Client: What surface does my 90-residue minibinder cover on its target, a DUF2624 domain-containing protein from a Bacillota bacterium?

Target: MMNDMYALFISTLTPETAIKLAKKYGVNFTMEEAKIIVPFIKAHKNELKKENKAKLMAEGKKVVAPETYRKIEQLINRVM

Starting binder: SEDDELFIELFKRFAKKLPKQMNEEQLEELLEIVKNMPPEEMYEMFRKFVSQYANPKVVEELVNLLKRNAKELRRELIKEIKKQLKKLKA

The two are predicted to dock like this:
């Protein structure tokens, strides 16, 4: 039940909201970056716990440009 | 503050979608829980839950946001639950 609730919360995520959340932690994503990141997060909505961090980072590296990946690393280090 | 406004916005989006995933019996149970759960128990459940996703500093920031806004968030969730119950009983 709790995991289902988190996945539901993730389903409400938009590129605009993702940019706002990242900026709170000092990371600035462009809209183009957010449009790649948000679908990736939603595709993995049941795997977003800290225990899956290494897997998610490895998969994300394949999907985004190197500069975008570096920004994601910064965000993850600040939040997780 | 901006942090409070963003937190409330995200919660309201969640509160609008959650009841739509539930049947009448589940909604009545959730409504009783939301109306009757002691605040301290609610904060500890939330802390335990978000600890799976965030480091301790961020967890405590989120718990403090919940505490500061608990009355409004509870009111919003109750409103959305009752709205969905009314729809299902019509």
């Amino acid at each position: 039940m709790m995991n289902d609730m988190y996945a539901l919360f993730i389903s409400t995520l938009t590129p605009e909201t993702a940019i706002k959340l990242a900026k709170k932690y000092g990371v600035n994503f462009t809209m183009e970056e957010a449009k790649i990141i948000v679908p990736f997060i939603k595709a993995h909505k049941n795997e977003l716990k800290k225990e899956n961090k290494a897997k998610l980072m490895a998969e994300g590296k394949k999907v985004v440009a190197p500069e975008t990946y570096r920004k994601i690393e910064q965000l993850i280090n600040r939040v997780m | 503050s901006e942090d409070d406004e963003l937190f409330i916005e995200l919660f309201k989006r969640f509160a609008k979608k959650l009841p739509k995933q539930m049947n009448e019996e589940q909604l009545e149970e959730l409504l009783e829980i939301v109306k009757n759960m002691p605040p301290e128990e609610m904060y500890e459940m939330f802390r335990k839950f978000v600890s799976q996703y965030a480091n301790p500093k961020v967890v405590e920031e989120l718990v403090n946001l919940l505490k500061r806004n608990a009355k409004e968030l509870r009111r919003e969730l109750i409103k959305e639950i009752k709205k969905q119950l009314k729809k299902l009983k019509a």

Consultant: It covers a largely helical face. Binder helix 1 lies over the target's hydrophobic M5, L8, F9 and L21, bordered by K20 and K24. Helix 3 and the following loop reach target M2, Y6, L48 to K50 and R78 to M80. All structures and outcomes here are computational predictions, not measurements.

Client: Taking that as the parent sequence, do D to S at position 3, L to E at 6 and L to V at 10 improve affinity?

Consultant: No, predicted affinity is steady, so the parent stays. S3 trades a salt bridge to target K24 for a hydrogen bond. E6 and V10 leave target L21 but keep K20 and F9, respectively. New helix 3 contacts may compensate.

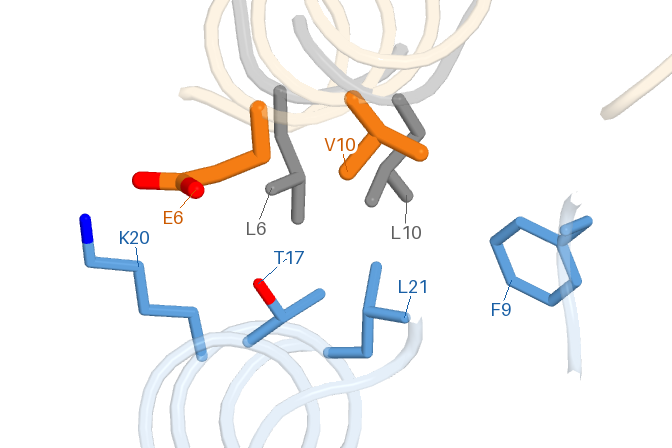
L to V at 10 and L to E at 6 near target F9, T17, K20 and L21, with old side chains gray, new ones orange and target residues blue. Here and below, any dashes link polar atoms that lie close in one sampled model; the text follows the consensus of the predictions, so the two can differ.

Client: Should the variant with F to L at position 49 bind worse?

Consultant: No, it should bind better, and becomes the parent sequence. Phenylalanine rests against target M2 and Y6, whereas leucine only grazes M2, so the contacts don't explain the gain.

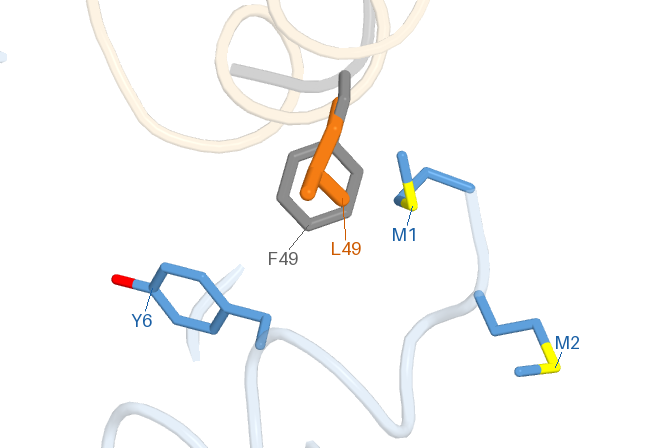
F to L at 49 beside target M1, M2 and Y6.

Client: How would F to L at position 14, Q to M at 52 and Y to F at 53 change the interaction?

Consultant: They are predicted to weaken it. L14 keeps target L8 but loses M5 and F9. M52 gives up hydrogen bonds to target K49 and K50, and F53 touches only Y6, losing L48 and K49. Any of these losses could matter.

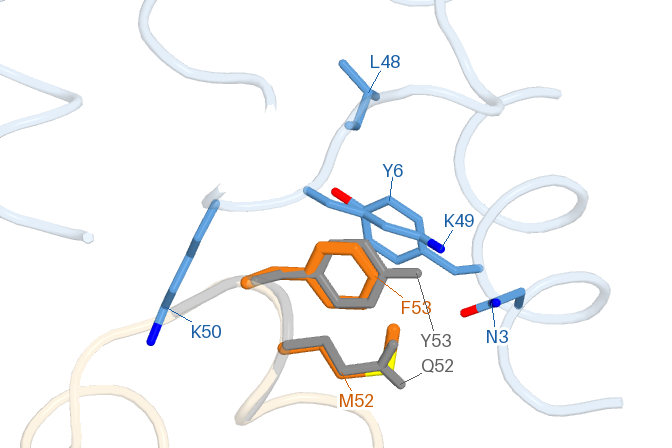
Y to F at 53 and Q to M at 52 near target Y6 and L48 to K50.

Client: Do Q to S at position 21 and Q to P at 52 make a weaker binder?

Consultant: No, computed binding is essentially unchanged, and the parent stays. The shorter S21 hardly reaches target L8. P52 loses the hydrogen bond to target K49, yet still lies against it and keeps the backbone bond to K50, which may suffice.

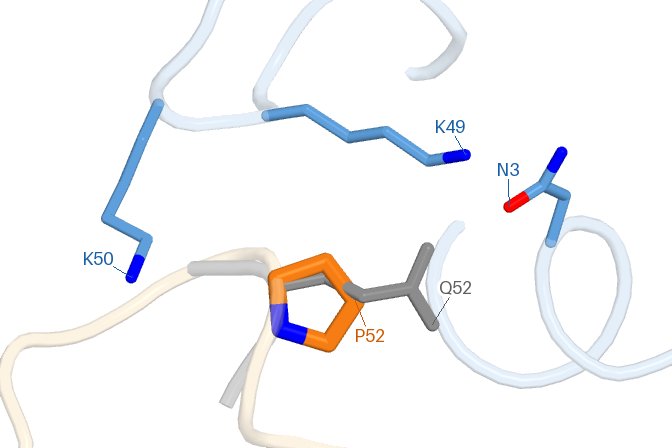
Q to P at 52 beside target N3, K49 and K50.

Client: Is the variant with L to I at position 6 and E to Y at 61 worse?

Consultant: Yes, it is predicted to be worse. I6 preserves the contacts with target K20 and L21, but uncharged Y61 cannot keep glutamate's salt bridge to target K24. Binder E9 also loses its bridge to target K20, so weaker charge pairing is a plausible cause.

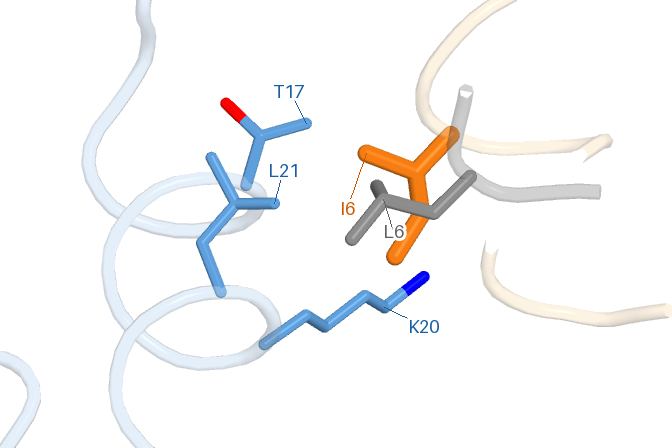
L to I at 6 near target T17, K20 and L21.

Client: Would adopting R to D at position 13, K to R at 17 and Q to N at 52 improve our hit?

Consultant: No, that is a predicted setback. Aspartate, much shorter than arginine, loses the hydrogen bonds to target T12 and T17. R17 keeps target T12 but leaves L8, and N52 no longer hydrogen-bonds to target K49. Their individual costs can't be separated.

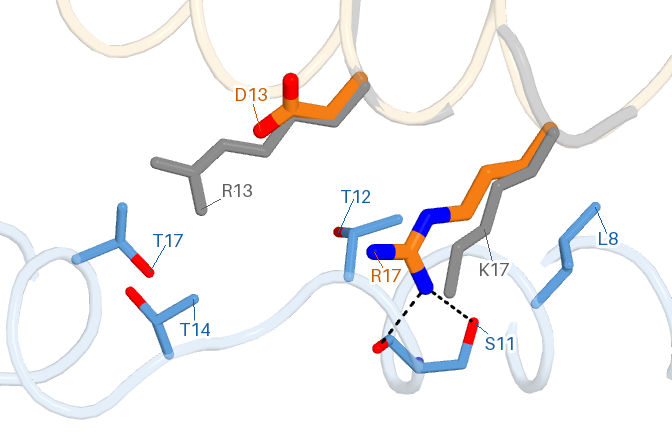
K to R at 17 and R to D at 13 near target L8, T12 and T17.

Client: Do L to N at position 62 and L to A at 66 improve affinity?

Consultant: Yes, predicted affinity improves, making this the parent sequence. Neither helix 4 leucine has a stable target contact, and afterwards N62 merely brushes target Y25. Binder D3 even loses its salt bridge, so the contacts leave this gain unexplained.

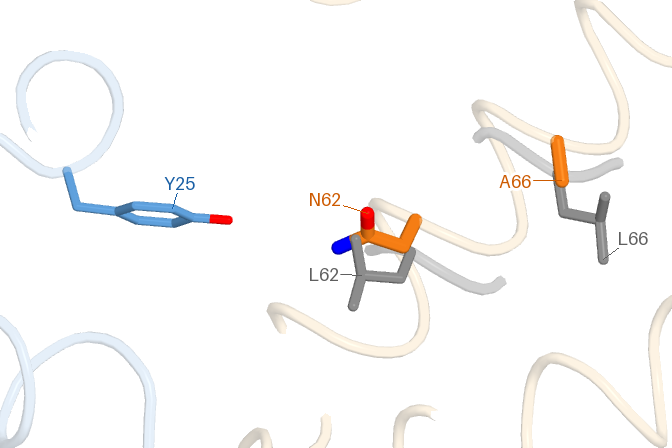
L to N at 62 and L to A at 66, with target Y25.

Client: Should E to A at position 29 with E to D at 32 bind worse?

Consultant: Yes, far worse: the prediction finds no reliable binding arrangement. Both glutamates sit in helix 2 without lasting target contacts. An effect on the binder's fold is conceivable, but the interface offers no explanation.

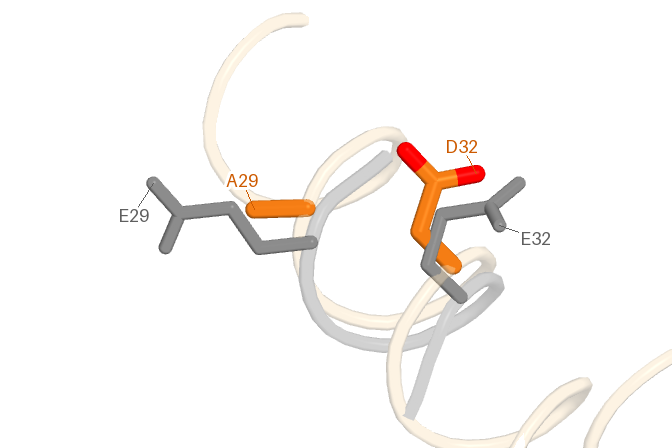
E to A at 29 and E to D at 32, overlaid on the parent's pose, with no target residue close enough to draw.

Client: How would L to K at position 6 and N to R at 55 change the interaction?

Consultant: They are expected to weaken it sharply, leaving the binder's placement uncertain. In the parent, L6 lies against target K20 and L21, while N55 hydrogen-bonds to the backbone of target R78 and V79. Both edits put positive charge near positive target residues, so repulsion may contribute.

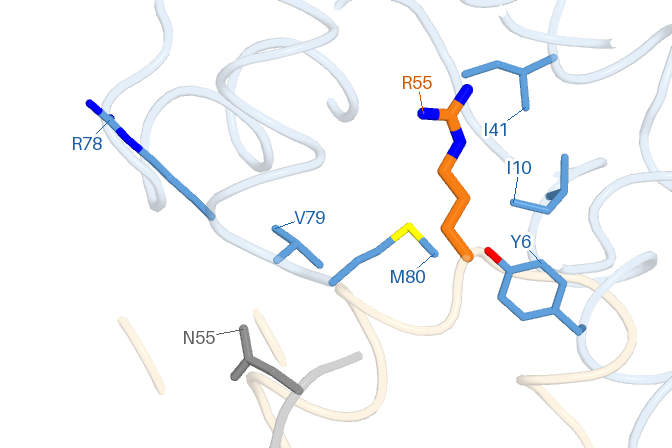
N to R at 55, overlaid on the parent's pose, near target R78, V79 and M80.

Client: Do K to A at position 17 and Y to F at 53 make a weaker binder?

Consultant: Yes, a much weaker one by prediction, with no dependable complex. The parent's K17 stretches across target L8 and T12, which alanine is probably too short to cover. Y53 meets target Y6, and the edit removes its hydroxyl. Either could be responsible.

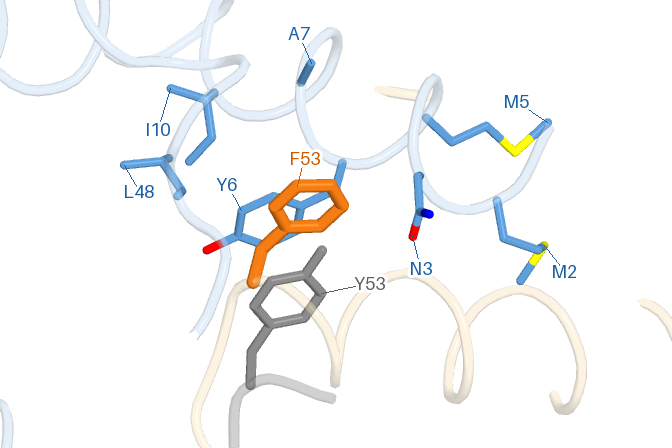
Y to F at 53, overlaid on the parent's pose, near target Y6 and L48.

Client: Is the variant with D to S at position 3 and L to F at 65 worse?

Consultant: Yes, its modelled binding is worse. S3 gains a hydrogen bond to target K24, while F65 loses leucine's faint touch there. Binder E9 and E61 lose their salt bridges to target K20 and K24, which may outweigh new packing by binder F7.

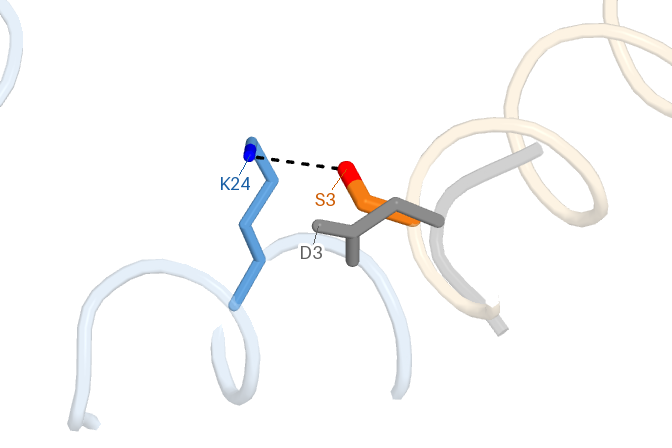
D to S at 3 beside target K24.

Client: Would adopting L to Y at position 49, N to S at 55 and E to D at 61 improve our hit?

Consultant: No, it is a predicted lateral change, so the parent stays. Y49 shifts from target M2 to M5 and Y6, hydrogen-bonding to their backbone. S55 retains only the backbone bond to target V79, and the shorter D61 loses target K24. Gains and losses may cancel.

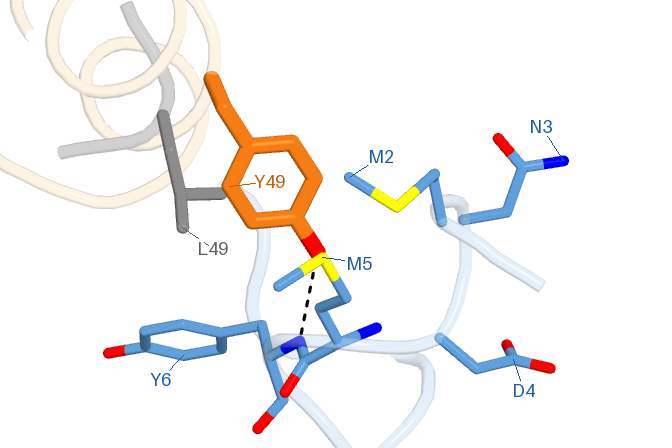
L to Y at 49 beside target M2, M5 and Y6.

Client: Does K to E at position 57 improve affinity?

Consultant: No, computed affinity holds steady, and the parent stays. The lysine has no regular partner, whereas glutamate forms a salt bridge with target R78. Exposed charge pairs often add little, because water competes for both partners.

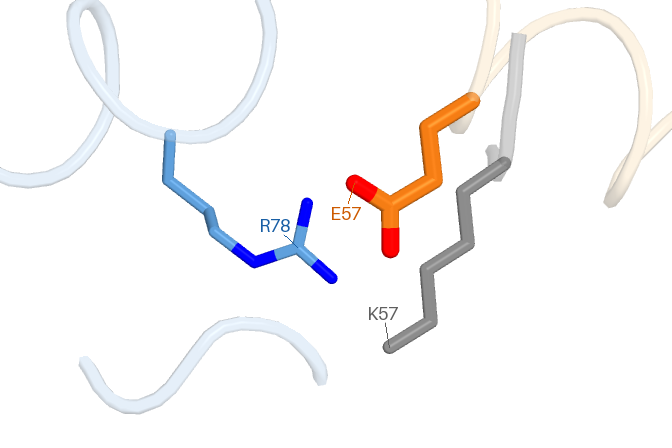
K to E at 57 beside target R78.

Client: Should F to W at position 14, L to Q at 18 and E to Y at 61 bind worse?

Consultant: Yes, they should bind far worse. W14 keeps target M5, L8 and F9 and adds a hydrogen bond, but polar Q18 nearly loses L8. The salt bridges from binder positions 9 and 61 vanish too. Poorer hydrophobic cover and charge pairing may both count.

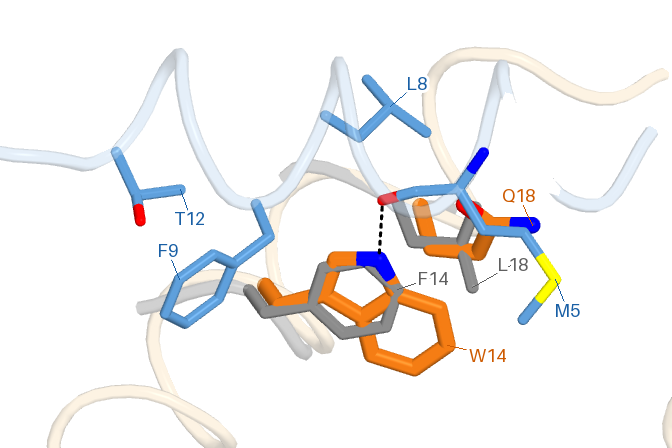
F to W at 14 and L to Q at 18 near target M5, L8 and F9.

Client: How would D to Y at position 3, L to Q at 10 and L to I at 49 change the interaction?

Consultant: They are predicted to weaken it greatly. Y3 still touches target K24, but I49 loses target M2. Q10 gains hydrogen bonds to target T12 and T17 while leaving L21, and its amide may suit greasy F9 poorly. Binder E9's salt bridge also breaks.

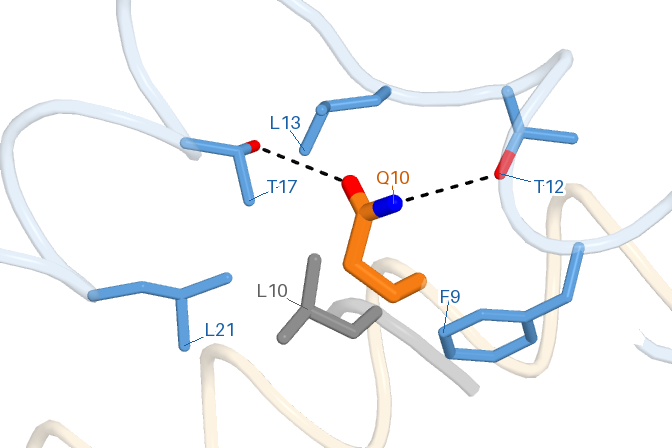
L to Q at 10 among target F9, T12, T17 and L21.

Client: Do E to K at position 9 and Y to R at 53 make a weaker binder?

Consultant: Yes, far weaker in the prediction, which yields no trustworthy pose. The first edit turns the salt-bridge partner of target K20 into a like charge. The second replaces a ring against target Y6 with another positive group. Both are plausible culprits.

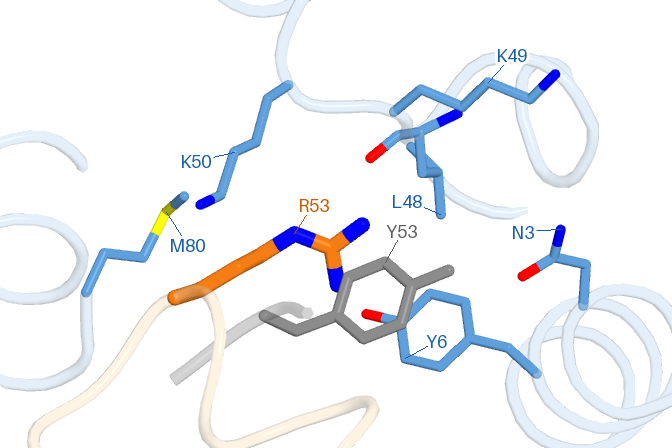
Y to R at 53, overlaid on the parent's pose, near target Y6, K49 and K50.

Client: Is the variant with A to L at position 54, N to S at 55 and K to E at 57 worse?

Consultant: No, it is predicted to be better, and is carried forward. Position 54 goes from skimming target V79 and M80 to a backbone hydrogen bond with K50. S55 loses target R78 but keeps M80 and the V79 backbone bond, while E57 has no consistent contact. The loop may sit better, though neither of its edits is isolated.

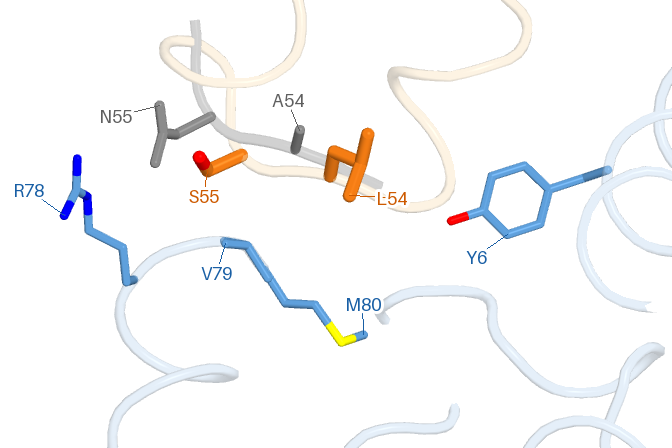
N to S at 55 and A to L at 54 near target R78, V79 and M80.

Client: Which design is best overall?

Consultant: That last variant, predicted to bind far better than the start through a confidently modelled interface: SEDDELFIELFKRFAKKLPKQMNEEQLEELLEIVKNMPPEEMYEMFRKLVSQYLSPEVVEENVNLAKRNAKELRRELIKEIKKQLKKLKA

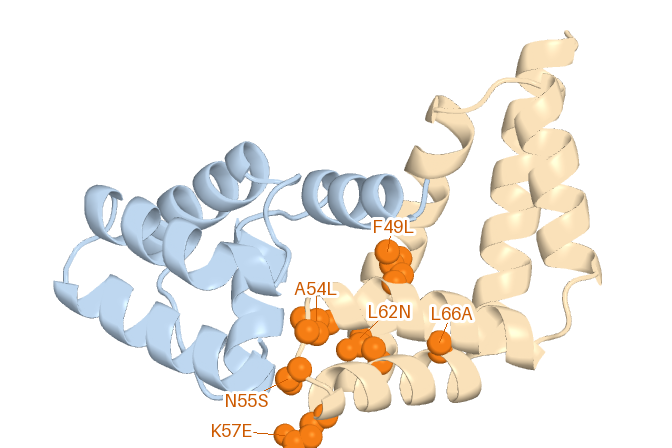
The final complex, with the target pale blue, the binder pale orange and side chains that differ from the start as orange spheres.

Client: What does this target want from a binder?

Consultant: The predictions favor hydrophobic side chains at binder positions 10, 14 and 18 over target M5, L8, F9 and L21, with the long R13 and K17 beside target T12. They favor glutamates at binder 9 and 61 facing target K20 and K24; every variant that loses the K20 bridge fares worse.

Further along, they favor binder Y53 against target Y6, leucine over phenylalanine at 49, and a small polar residue at 55, with backbone bonds to target K50 and V79. The binder's N62 and A66 pair is also favored, despite scant contact.

They suggest avoiding positive charge at binder 6, 9, 53 and 55, glutamine at 10 and 18, and changing 29 and 32 together. These warnings come from combined edits, so no single substitution is proven at fault.